Antibody Fv variants against an Enterococcus phage holin

The target is an LLH family phage holin from Enterococcus, possibly just one domain of it: MSKEIVKNEVVKVVAEMAKREVPNEVKKRTAVATINRFLNENKDLSLSDKEIDDLIEEVVSDGSE

The starting Fv, with each chain numbered sequentially: VH: QVQLVQSGAEVKKPGSSVKVSCKASGYTFTSYAMHWVRQAPGQGLEWMGVILHGDFLLDYNQRFKGRVTITADESTSTAYMELSSLRSEDTAVYYCARQDYDKGGLDYWGQGTLVTVSS VL: DIVMTQTPLSLSVTPGQPASISCRSSRSLYFESFGTLLHWYLQKPGQSPQLLIYKVSDRYIGVPDRFSGSGSGTDFTLKISRVEAEDVGVYYCSQSLDTLNTFGQGTKLEIK

Backbone model:
């Protein structure tokens, strides 16, 4: 339940980042900060740091760059 | 030599707007987020918003409720913060600050721009 | 918003004596791939803030080793082993875990 909602947000965030020429480490930092902001605004949603990190990596490898 | 140089002090009337500029040099402007932070006289630091590479990252403190607009001109490496519907409590020094993506902190700060709102 | 709470808000120290400032966050600031995103700033009188310590304990370039940071989870401490006159100013903790970089209220350090 929570993972699906957060995964949809991760997909959205990663898709926006793929459109820009920004170093990958900056993209990763920005994605994490954005997703953490989303979770802070939606306190009934929670994922661990590892789950967030794994979702970002999963979406990046599925989507393309 | 990273430098952030801000526009000069301004005196404004209540209800008007102010636009503060922050000219960056010495680094790749579009690879580091630029934050805006203000400080009212005798008060602490208050975060206002952030911009990175146009709208790649653009976020605001909800406390300002659409009164703040942050933009950047990437061709001149200049960030802008515009605050509208000014009130006397908006009297403050306004800072731009660069975020280091690796360290995570705000490693370079502009000199500050005093905006005074008085009738 | 992640709330940052500093204690004390004011501190008066004899030169050569130690000082300690506490910062508490409303949630953990840890993220596995980045570490703990808690930073300390010093604003000397009449100056812009400057980065002092990043990621809890790492001194920024040029920061003397009498400054040290520690802590984990939600509780963090900045220590000055021997306060010098140039250390006067206001110290702020801040987090960068999310996009909204919140600051503590500040701790004013004075020499008595």
């Amino acid at each position: 339940m929570s993972k699906e909602i957060v995964k949809n947000e991760v997909v959205k965030v990663v898709a926006e980042m793929a459109k820009r020429e920004v170093p990958n480490e900056v993209k990763k930092r920005t994605a994490v900060a954005t997703i953490n902001r989303f979770l802070n605004e939606n306190k009934d949603l929670s994922l661990s740091d590892k789950e967030i990190d794994d979702l970002i990596e999963e979406v990046v490898s599925d989507g393309s760059e | 030599q990273v430098q952030l140089v801000q526009s000069g002090a301004e005196v404004k009337k209540p209800g008007s707007s102010v636009k503060v500029s922050c000219k960056a040099s010495g680094y790749t402007f579009t690879s580091y987020a630029m934050h805006w932070v203000r400080q009212a006289p005798g008060q602490g630091l208050e975060w206002m918003g952030v911009i990175l590479h146009g709208d790649f990252l653009l976020d605001y403190n909800q406390r300002f409720k659409g009164r703040v607009t942050i933009t950047a001109d990437e061709s001149t490496s200049t960030a802008y913060m515009e605050l509208s519907s000014l009130r006397s409590e908006d009297t403050a020094v306004y800072y731009c600050a660069r975020q280091d993506y690796d360290k995570g902190g705000l490693d370079y700060w502009g000199q500050g721009t005093l905006v005074t709102v008085s009738s | 918003d992640i709330v940052m709470t500093q204690t004390p808000l004011s501190l008066s120290v004899t030169p050569g004596q130690p000082a300690s400032i506490s910062c508490r966050s409303s949630r953990s600031l840890y993220f596995e791939s980045f570490g703990t995103l808690l930073h300390w700033y010093l604003q000397k009188p009449g100056q812009s803030p400057q980065l002092l310590i990043y990621k809890v304990s790492d001194r920024y370039i040029g920061v003397p080793d009498r400054f040290s940071g520690s802590g984990s989870g939600t509780d963090f401490t900045l220590k000055i082993s021997r306060v010098e006159a140039e250390d006067v100013g206001v110290y702020y903790c801040s987090q960068s875990l999310d996009t909204l970089n919140t600051f503590g209220q500040g701790t004013k350090l004075e020499i008595k």

All structures and binding changes described here are computational predictions, not experimental observations.

The first mutant is L:p.Val56Ala/L:p.Leu97Tyr (H: and L: mark the binder's heavy and light chains; unprefixed residues are the target's). L:Val56 in CDR-L2 has no consistent contact with the target, while L:Leu97 in CDR-L3 rests against Asn36. The pair is expected to enhance affinity, and both changes are carried forward. The tyrosine stays against Asn36, gains a backbone hydrogen bond with it, and also hydrogen bonds to Asp49. Its length and hydroxyl plausibly suit this polar patch, although a contribution from the alanine, still out of contact, cannot be excluded.

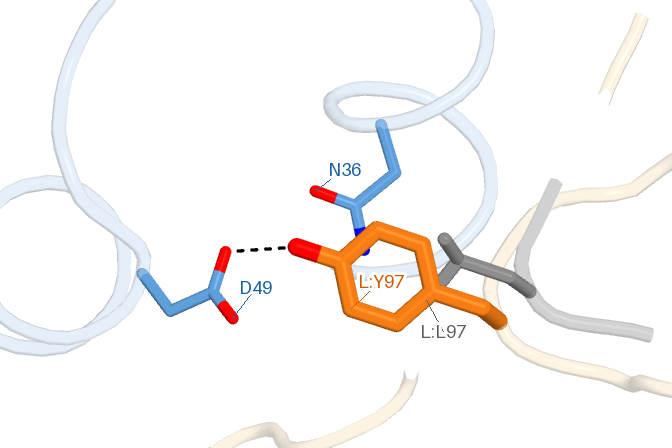
L:p.Leu97Tyr beside Asn36 and Asp49, with the old side chain gray, the new one orange and target residues blue. Each close-up shows one of several predicted models, with close polar atoms joined by dashes; the text goes by what most predictions agree on, which may be fewer bonds.

Next comes L:p.Phe31Leu/L:p.Leu100Ser. L:Phe31 in CDR-L1 lies across the helical residues Val32, Asp49, Ile52 and Asp53, and L:Leu100 in CDR-L3 touches Arg37. Predicted affinity is lower than for the best design so far. The new leucine misses Ile52 and Asp53, while the serine still meets Arg37, which gains hydrogen bonds with H:Tyr60 and L:Thr99. The lost packing may outweigh those bonds.

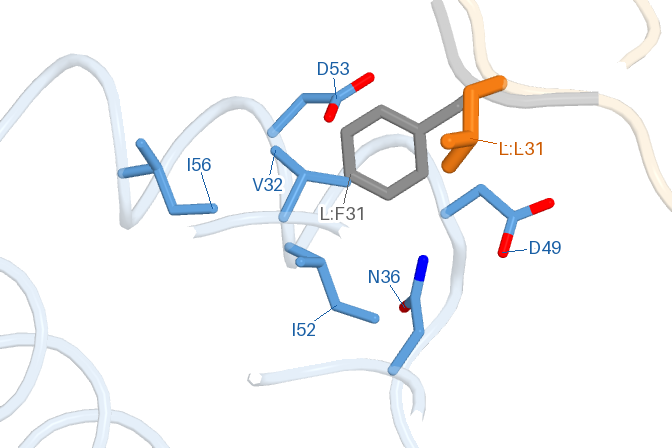
L:p.Phe31Leu among Val32, Asp49, Ile52 and Asp53.

In H:p.Tyr101Phe/L:p.Glu32Gln, the original CDR-H3 tyrosine contacts Glu25 and Val26 and hydrogen bonds to Glu25, and the CDR-L1 glutamate grazes Lys50. The mutant is predicted to be neutral and is set aside. Phenylalanine loses Glu25 but keeps Val26 and makes a backbone hydrogen bond with Arg29, while glutamine settles against Lys50. These gains and losses may cancel.

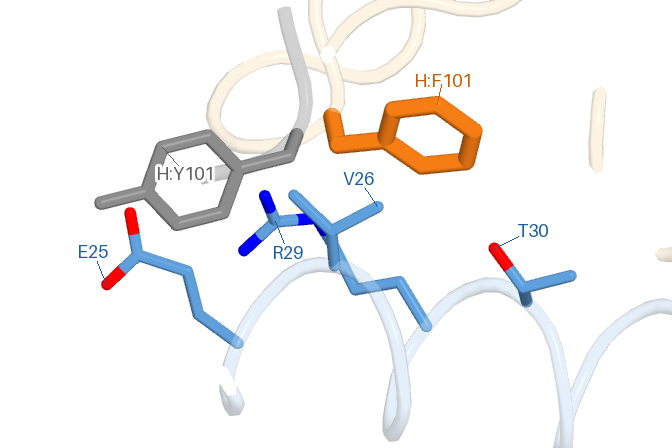
H:p.Tyr101Phe with Glu25, Val26 and Arg29.

L:p.Tyr30Phe removes the hydroxyl from a CDR-L1 residue that only brushes Asp49. Predicted affinity is essentially unchanged, so the tyrosine stays. Phenylalanine makes the same marginal contact, suggesting that the hydroxyl contributes little.

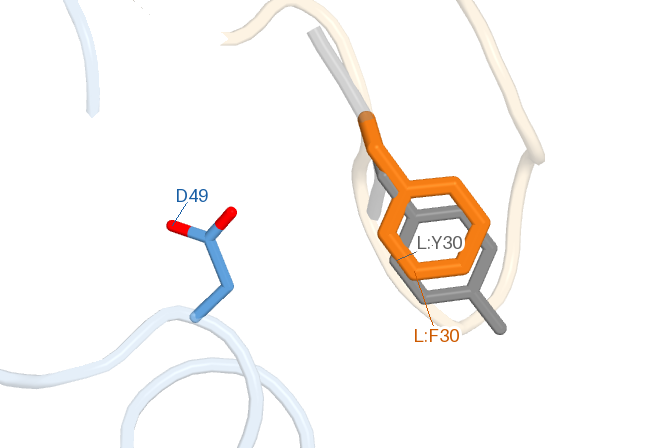
L:p.Tyr30Phe next to Asp49.

L:p.Phe34Arg/L:p.Tyr97Asp exchanges two aromatics for charged residues. L:Phe34 in CDR-L1 lies against Lys28, Arg29 and Val32, and L:Tyr97 engages Asn36 and Asp49. The combination is predicted to destabilize the complex severely. No reliable binding geometry emerges, so contacts cannot explain the result. Repulsion is a reasonable guess, since the arginine would face Lys28 and Arg29, and the aspartate would lie toward Asp49.

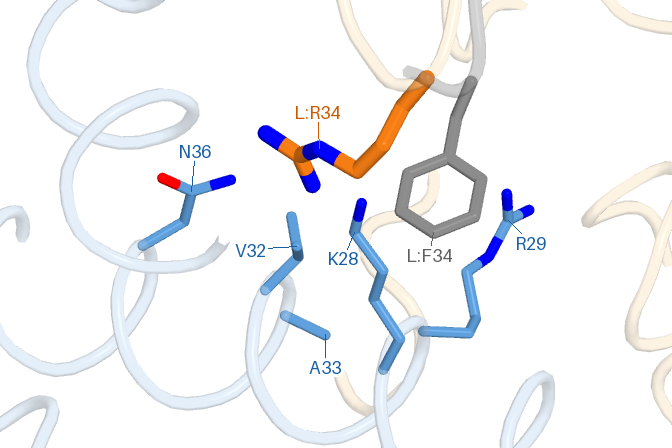
L:p.Phe34Arg overlaid on the earlier design's pose, near Lys28, Arg29 and Val32.

L:p.Phe31Ile alters only the residue covering Val32, Asp49, Ile52 and Asp53. This change is expected to reduce affinity. Isoleucine retains just Val32, and although H:His53 gains contact with Arg20, a shorter, branched side chain apparently cannot span the surface that the flat ring covers.

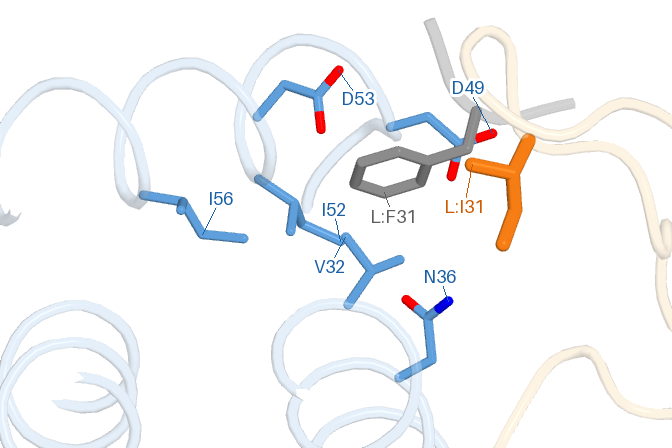
L:p.Phe31Ile with Val32, Asp49, Ile52 and Asp53.

H:p.Ser31Asn/L:p.Leu37Ile changes a CDR-H1 serine that touches Pro23 in a target loop and a CDR-L1 leucine that touches Arg29. By the score it is level with the best design so far, which is retained. Asparagine preserves the Pro23 contact, isoleucine scarcely reaches Arg29, and H:Tyr101 gains a backbone hydrogen bond with that arginine. Both sites seem to tolerate conservative replacement.

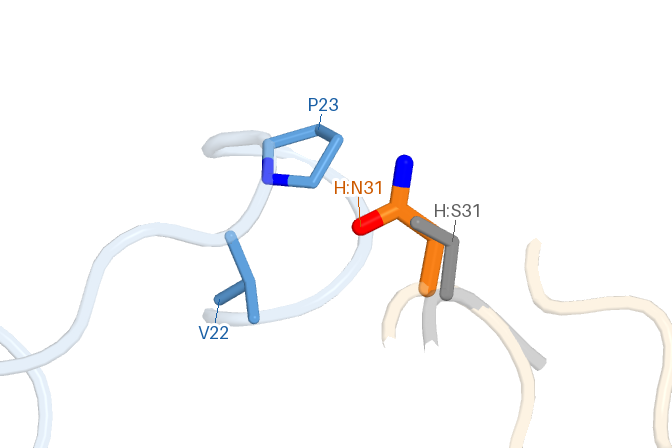
H:p.Ser31Asn beside Val22 and Pro23.

L:p.Phe31Pro/L:p.Ser33Glu replaces the ring over Val32, Asp49, Ile52 and Asp53, along with a CDR-L1 serine that hydrogen bonds to Asp53. Predicted affinity is much lower. Proline makes no lasting contact, glutamate forms a salt bridge with Lys28 in place of the Asp53 bond, and H:Ser31 leaves Pro23. The new bridge probably cannot repay these losses, and proline may also distort the loop.

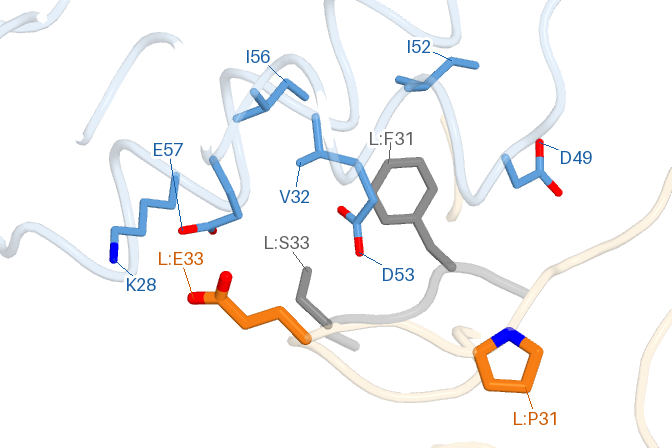
L:p.Phe31Pro/L:p.Ser33Glu with Lys28, Val32, Asp49, Ile52 and Asp53.

L:p.Phe34Asn puts a small amide where a ring meets Lys28, Arg29 and Val32. The change is predicted to be beneficial and joins the best design so far. Asparagine gives up Lys28 and Val32 but stays against Arg29 and hydrogen bonds to it. A neutral hydrogen bond acceptor seems to suit this basic patch better than hydrophobic bulk does.

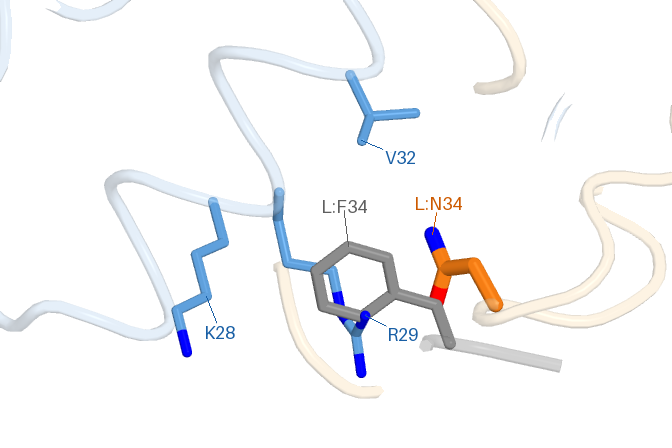
L:p.Phe34Asn beside Lys28, Arg29 and Val32.

L:p.Phe31Asn makes the same substitution at the nearby ring, which now touches Asn36 as well as Val32, Asp49, Ile52 and Asp53. It is predicted to be strongly deleterious. Asparagine offers only a hydrogen bond to Asp53, and L:Glu32 loses its backbone bond with Asp49 and comes close to the like charge of Asp53. Lost nonpolar packing and this repulsion probably outweigh the hydrogen bonds gained from H:Tyr101 to Arg29 and from L:Tyr97 to Asp49.

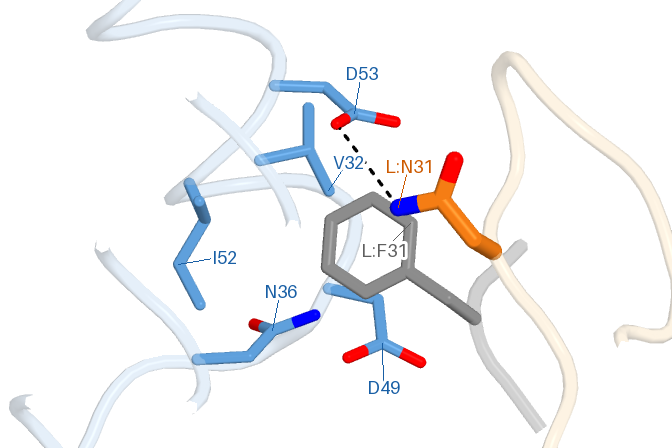
L:p.Phe31Asn among Val32, Asn36, Asp49, Ile52 and Asp53.

L:p.Tyr30Lys/L:p.Phe31Lys introduces positive charges where the tyrosine skims Asp49 and the phenylalanine covers Val32, Asn36, Asp49, Ile52 and Asp53. The mutant is far inferior by the score. L:Lys30 lies against Asp49, but L:Lys31 finds no stable partner and L:Ser33 loses its bond to Asp53, though H:Tyr101 and L:Glu32 gain hydrogen bonds. Neither lysine forms a salt bridge, so complementary charge seems a poor substitute for the ring's fit.

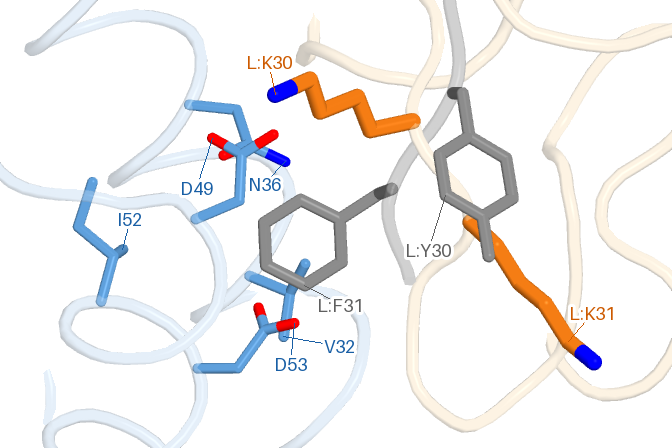
L:p.Tyr30Lys/L:p.Phe31Lys with Val32, Asp49, Ile52 and Asp53.

In H:p.Phe56Leu/L:p.Arg27Lys, the original CDR-H2 phenylalanine contacts Met17, Arg20, Val22, Lys27 and Thr30, and the CDR-L1 arginine just reaches Asn40. Affinity is expected to stay about the same, and neither change is kept. Leucine holds Met17, Arg20 and Val22, H:Leu52 takes up Thr30, and lysine remains marginal at Asn40. A smaller hydrophobe may suffice because a neighbor shares the work.

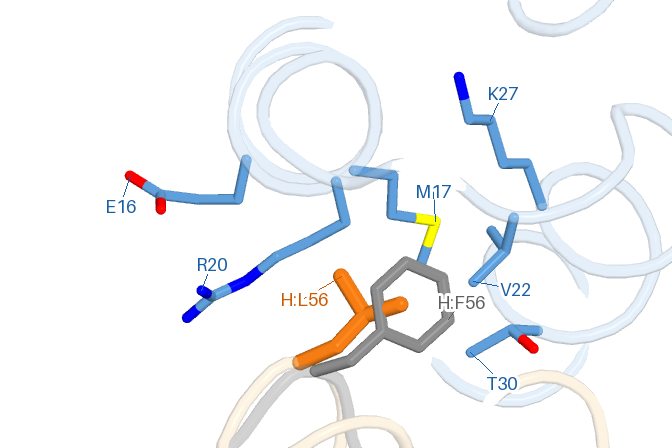
H:p.Phe56Leu among Met17, Arg20, Val22, Lys27 and Thr30.

H:p.Ser31Arg/H:p.Asp55Ser changes the serine against Pro23 and the CDR-H2 aspartate that forms a salt bridge with Arg20. Together they are expected to reduce affinity sharply. The binder cannot be placed with confidence, leaving its new contacts unknown. Loss of the salt bridge, crowding of the target loop by arginine, or both could be responsible.

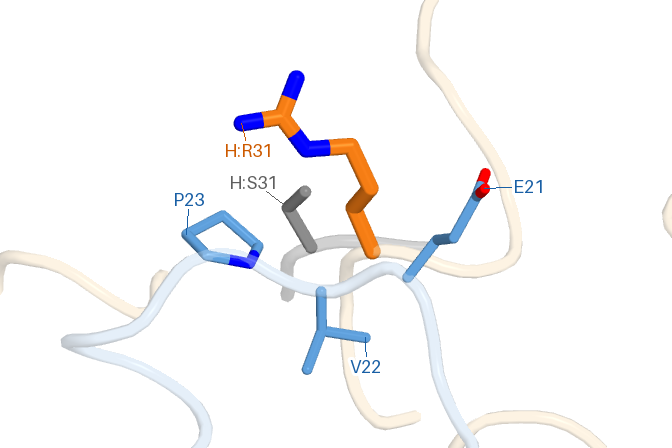
H:p.Ser31Arg near Glu21, Val22 and Pro23.

H:p.Leu57Asn/L:p.Arg27Glu replaces a CDR-H2 leucine resting on Thr30 and the arginine at the edge of Asn40. Predicted affinity is far lower, and the binding geometry is too uncertain to show why. Removing a hydrophobic contact and reversing a charge are both candidates.

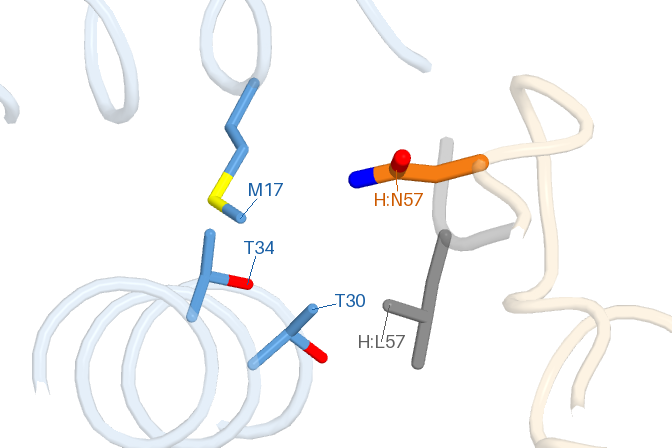
H:p.Leu57Asn overlaid on the earlier design's pose, with Met17, Thr30 and Thr34.

L:p.Asp98Trp acts on a CDR-L3 aspartate that sits against Asn36 and Arg37 and forms a salt bridge with the latter. This single change is predicted to destabilize the complex greatly. No dependable pose results, but tryptophan removes the charge and is probably too bulky to fit against the helix.

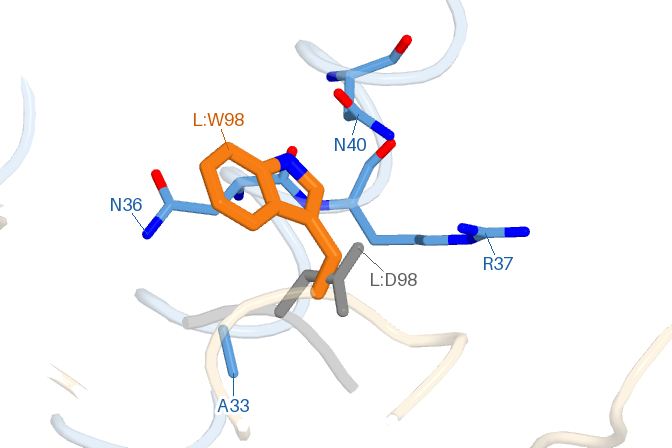
L:p.Asp98Trp overlaid on the earlier design's pose, with Ala33, Asn36, Arg37 and Asn40.

H:p.Gly104Asp/L:p.Leu100Ala changes a CDR-H3 glycine with no persistent target contact and the leucine against Arg37. The mutant is superior by the score and becomes the best design so far. The aspartate lies against Arg29 and forms a salt bridge, while L:Asn34 loses its packing there but keeps its hydrogen bond. Alanine hardly meets Arg37, which gains a salt bridge with H:Asp59 and a backbone hydrogen bond with H:Tyr60. Trimming the leucine may let Arg37 reach the heavy chain, as the H:Tyr60 bond also appears in the earlier mutant with serine here. Pairing both arginines is a likely source of the gain, but neither change is tested alone.

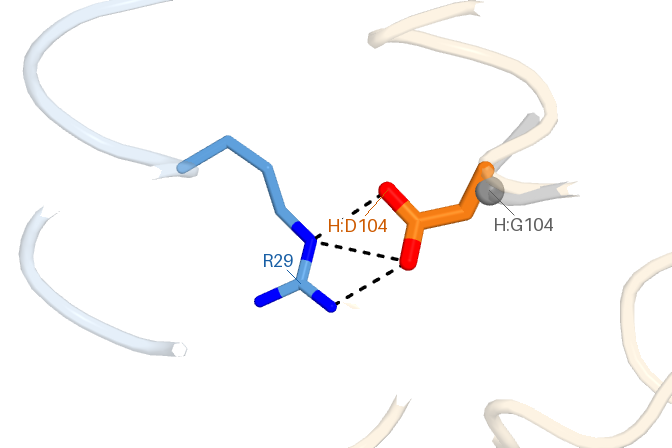
H:p.Gly104Asp beside Arg29.

L:p.Phe31Ile is tried again in this new background, where the ring covers Val32, Asp49, Ile52 and Asp53. It is predicted to be highly deleterious. Isoleucine keeps Val32 and Asp49 but loses Ile52 and Asp53, and L:Glu32 no longer rests on Asp49. The salt bridges added elsewhere apparently do not relieve the need for the ring.

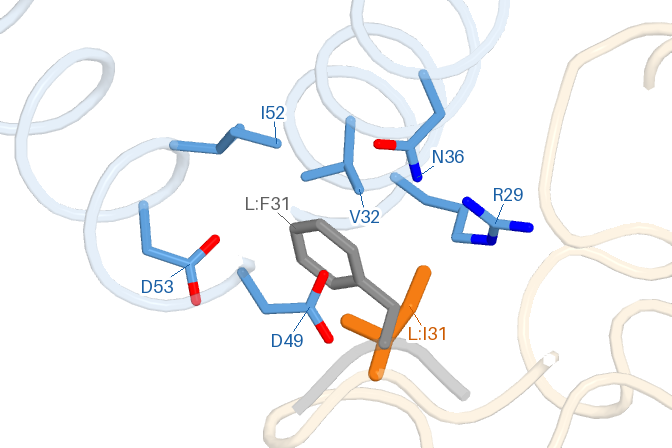
L:p.Phe31Ile with Arg29, Val32, Asp49, Ile52 and Asp53.

The best design overall carries H:p.Gly104Asp/L:p.Phe34Asn/L:p.Val56Ala/L:p.Leu97Tyr/L:p.Leu100Ala. Its predicted affinity is far higher than that of the starting Fv, and its interface is modelled with moderate confidence.

Its sequence is: VH: QVQLVQSGAEVKKPGSSVKVSCKASGYTFTSYAMHWVRQAPGQGLEWMGVILHGDFLLDYNQRFKGRVTITADESTSTAYMELSSLRSEDTAVYYCARQDYDKDGLDYWGQGTLVTVSS VL: DIVMTQTPLSLSVTPGQPASISCRSSRSLYFESNGTLLHWYLQKPGQSPQLLIYKASDRYIGVPDRFSGSGSGTDFTLKISRVEAEDVGVYYCSQSYDTANTFGQGTKLEIK

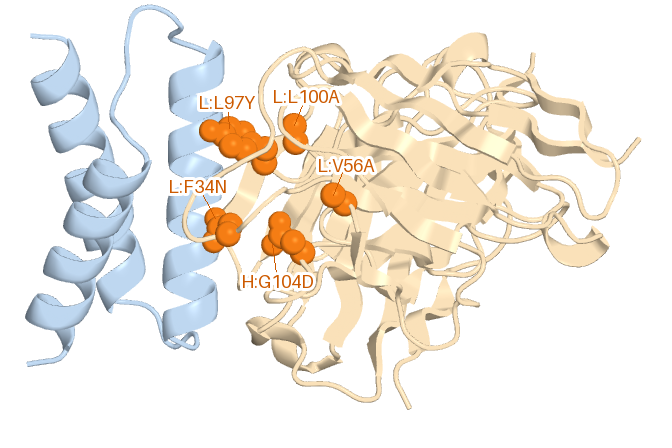
The final complex, with the target pale blue, the binder pale orange and side chains that differ from the start as orange spheres.

The predictions favor a binder that keeps an aromatic ring at L:31, spanning Val32, Asp49, Ile52 and Asp53. Every mutant replacing that phenylalanine fares worse, whether the substitute is aliphatic, polar, charged or proline. Around this anchor they favor polar and acidic partners for the target's arginines: H:Asp55 for Arg20, H:Asp104 and L:Asn34 for Arg29, and H:Asp59 and L:Asp98 near Arg37. Tyrosine at L:97 against Asn36 and a small residue at L:100 also appear helpful, although the evidence for these, as for H:Asp55 and H:Asp104, comes from paired changes, and H:Asp59 is never varied.

The predictions also support keeping H:56 and H:57 hydrophobic near Met17, Val22 and Thr30, and they allow conservative changes at H:31, H:56, H:101 and L:30. They argue against a bulky residue in place of L:Asp98 and, more tentatively, against positive charge facing Lys28 and Arg29 or negative charge at L:97 toward Asp49.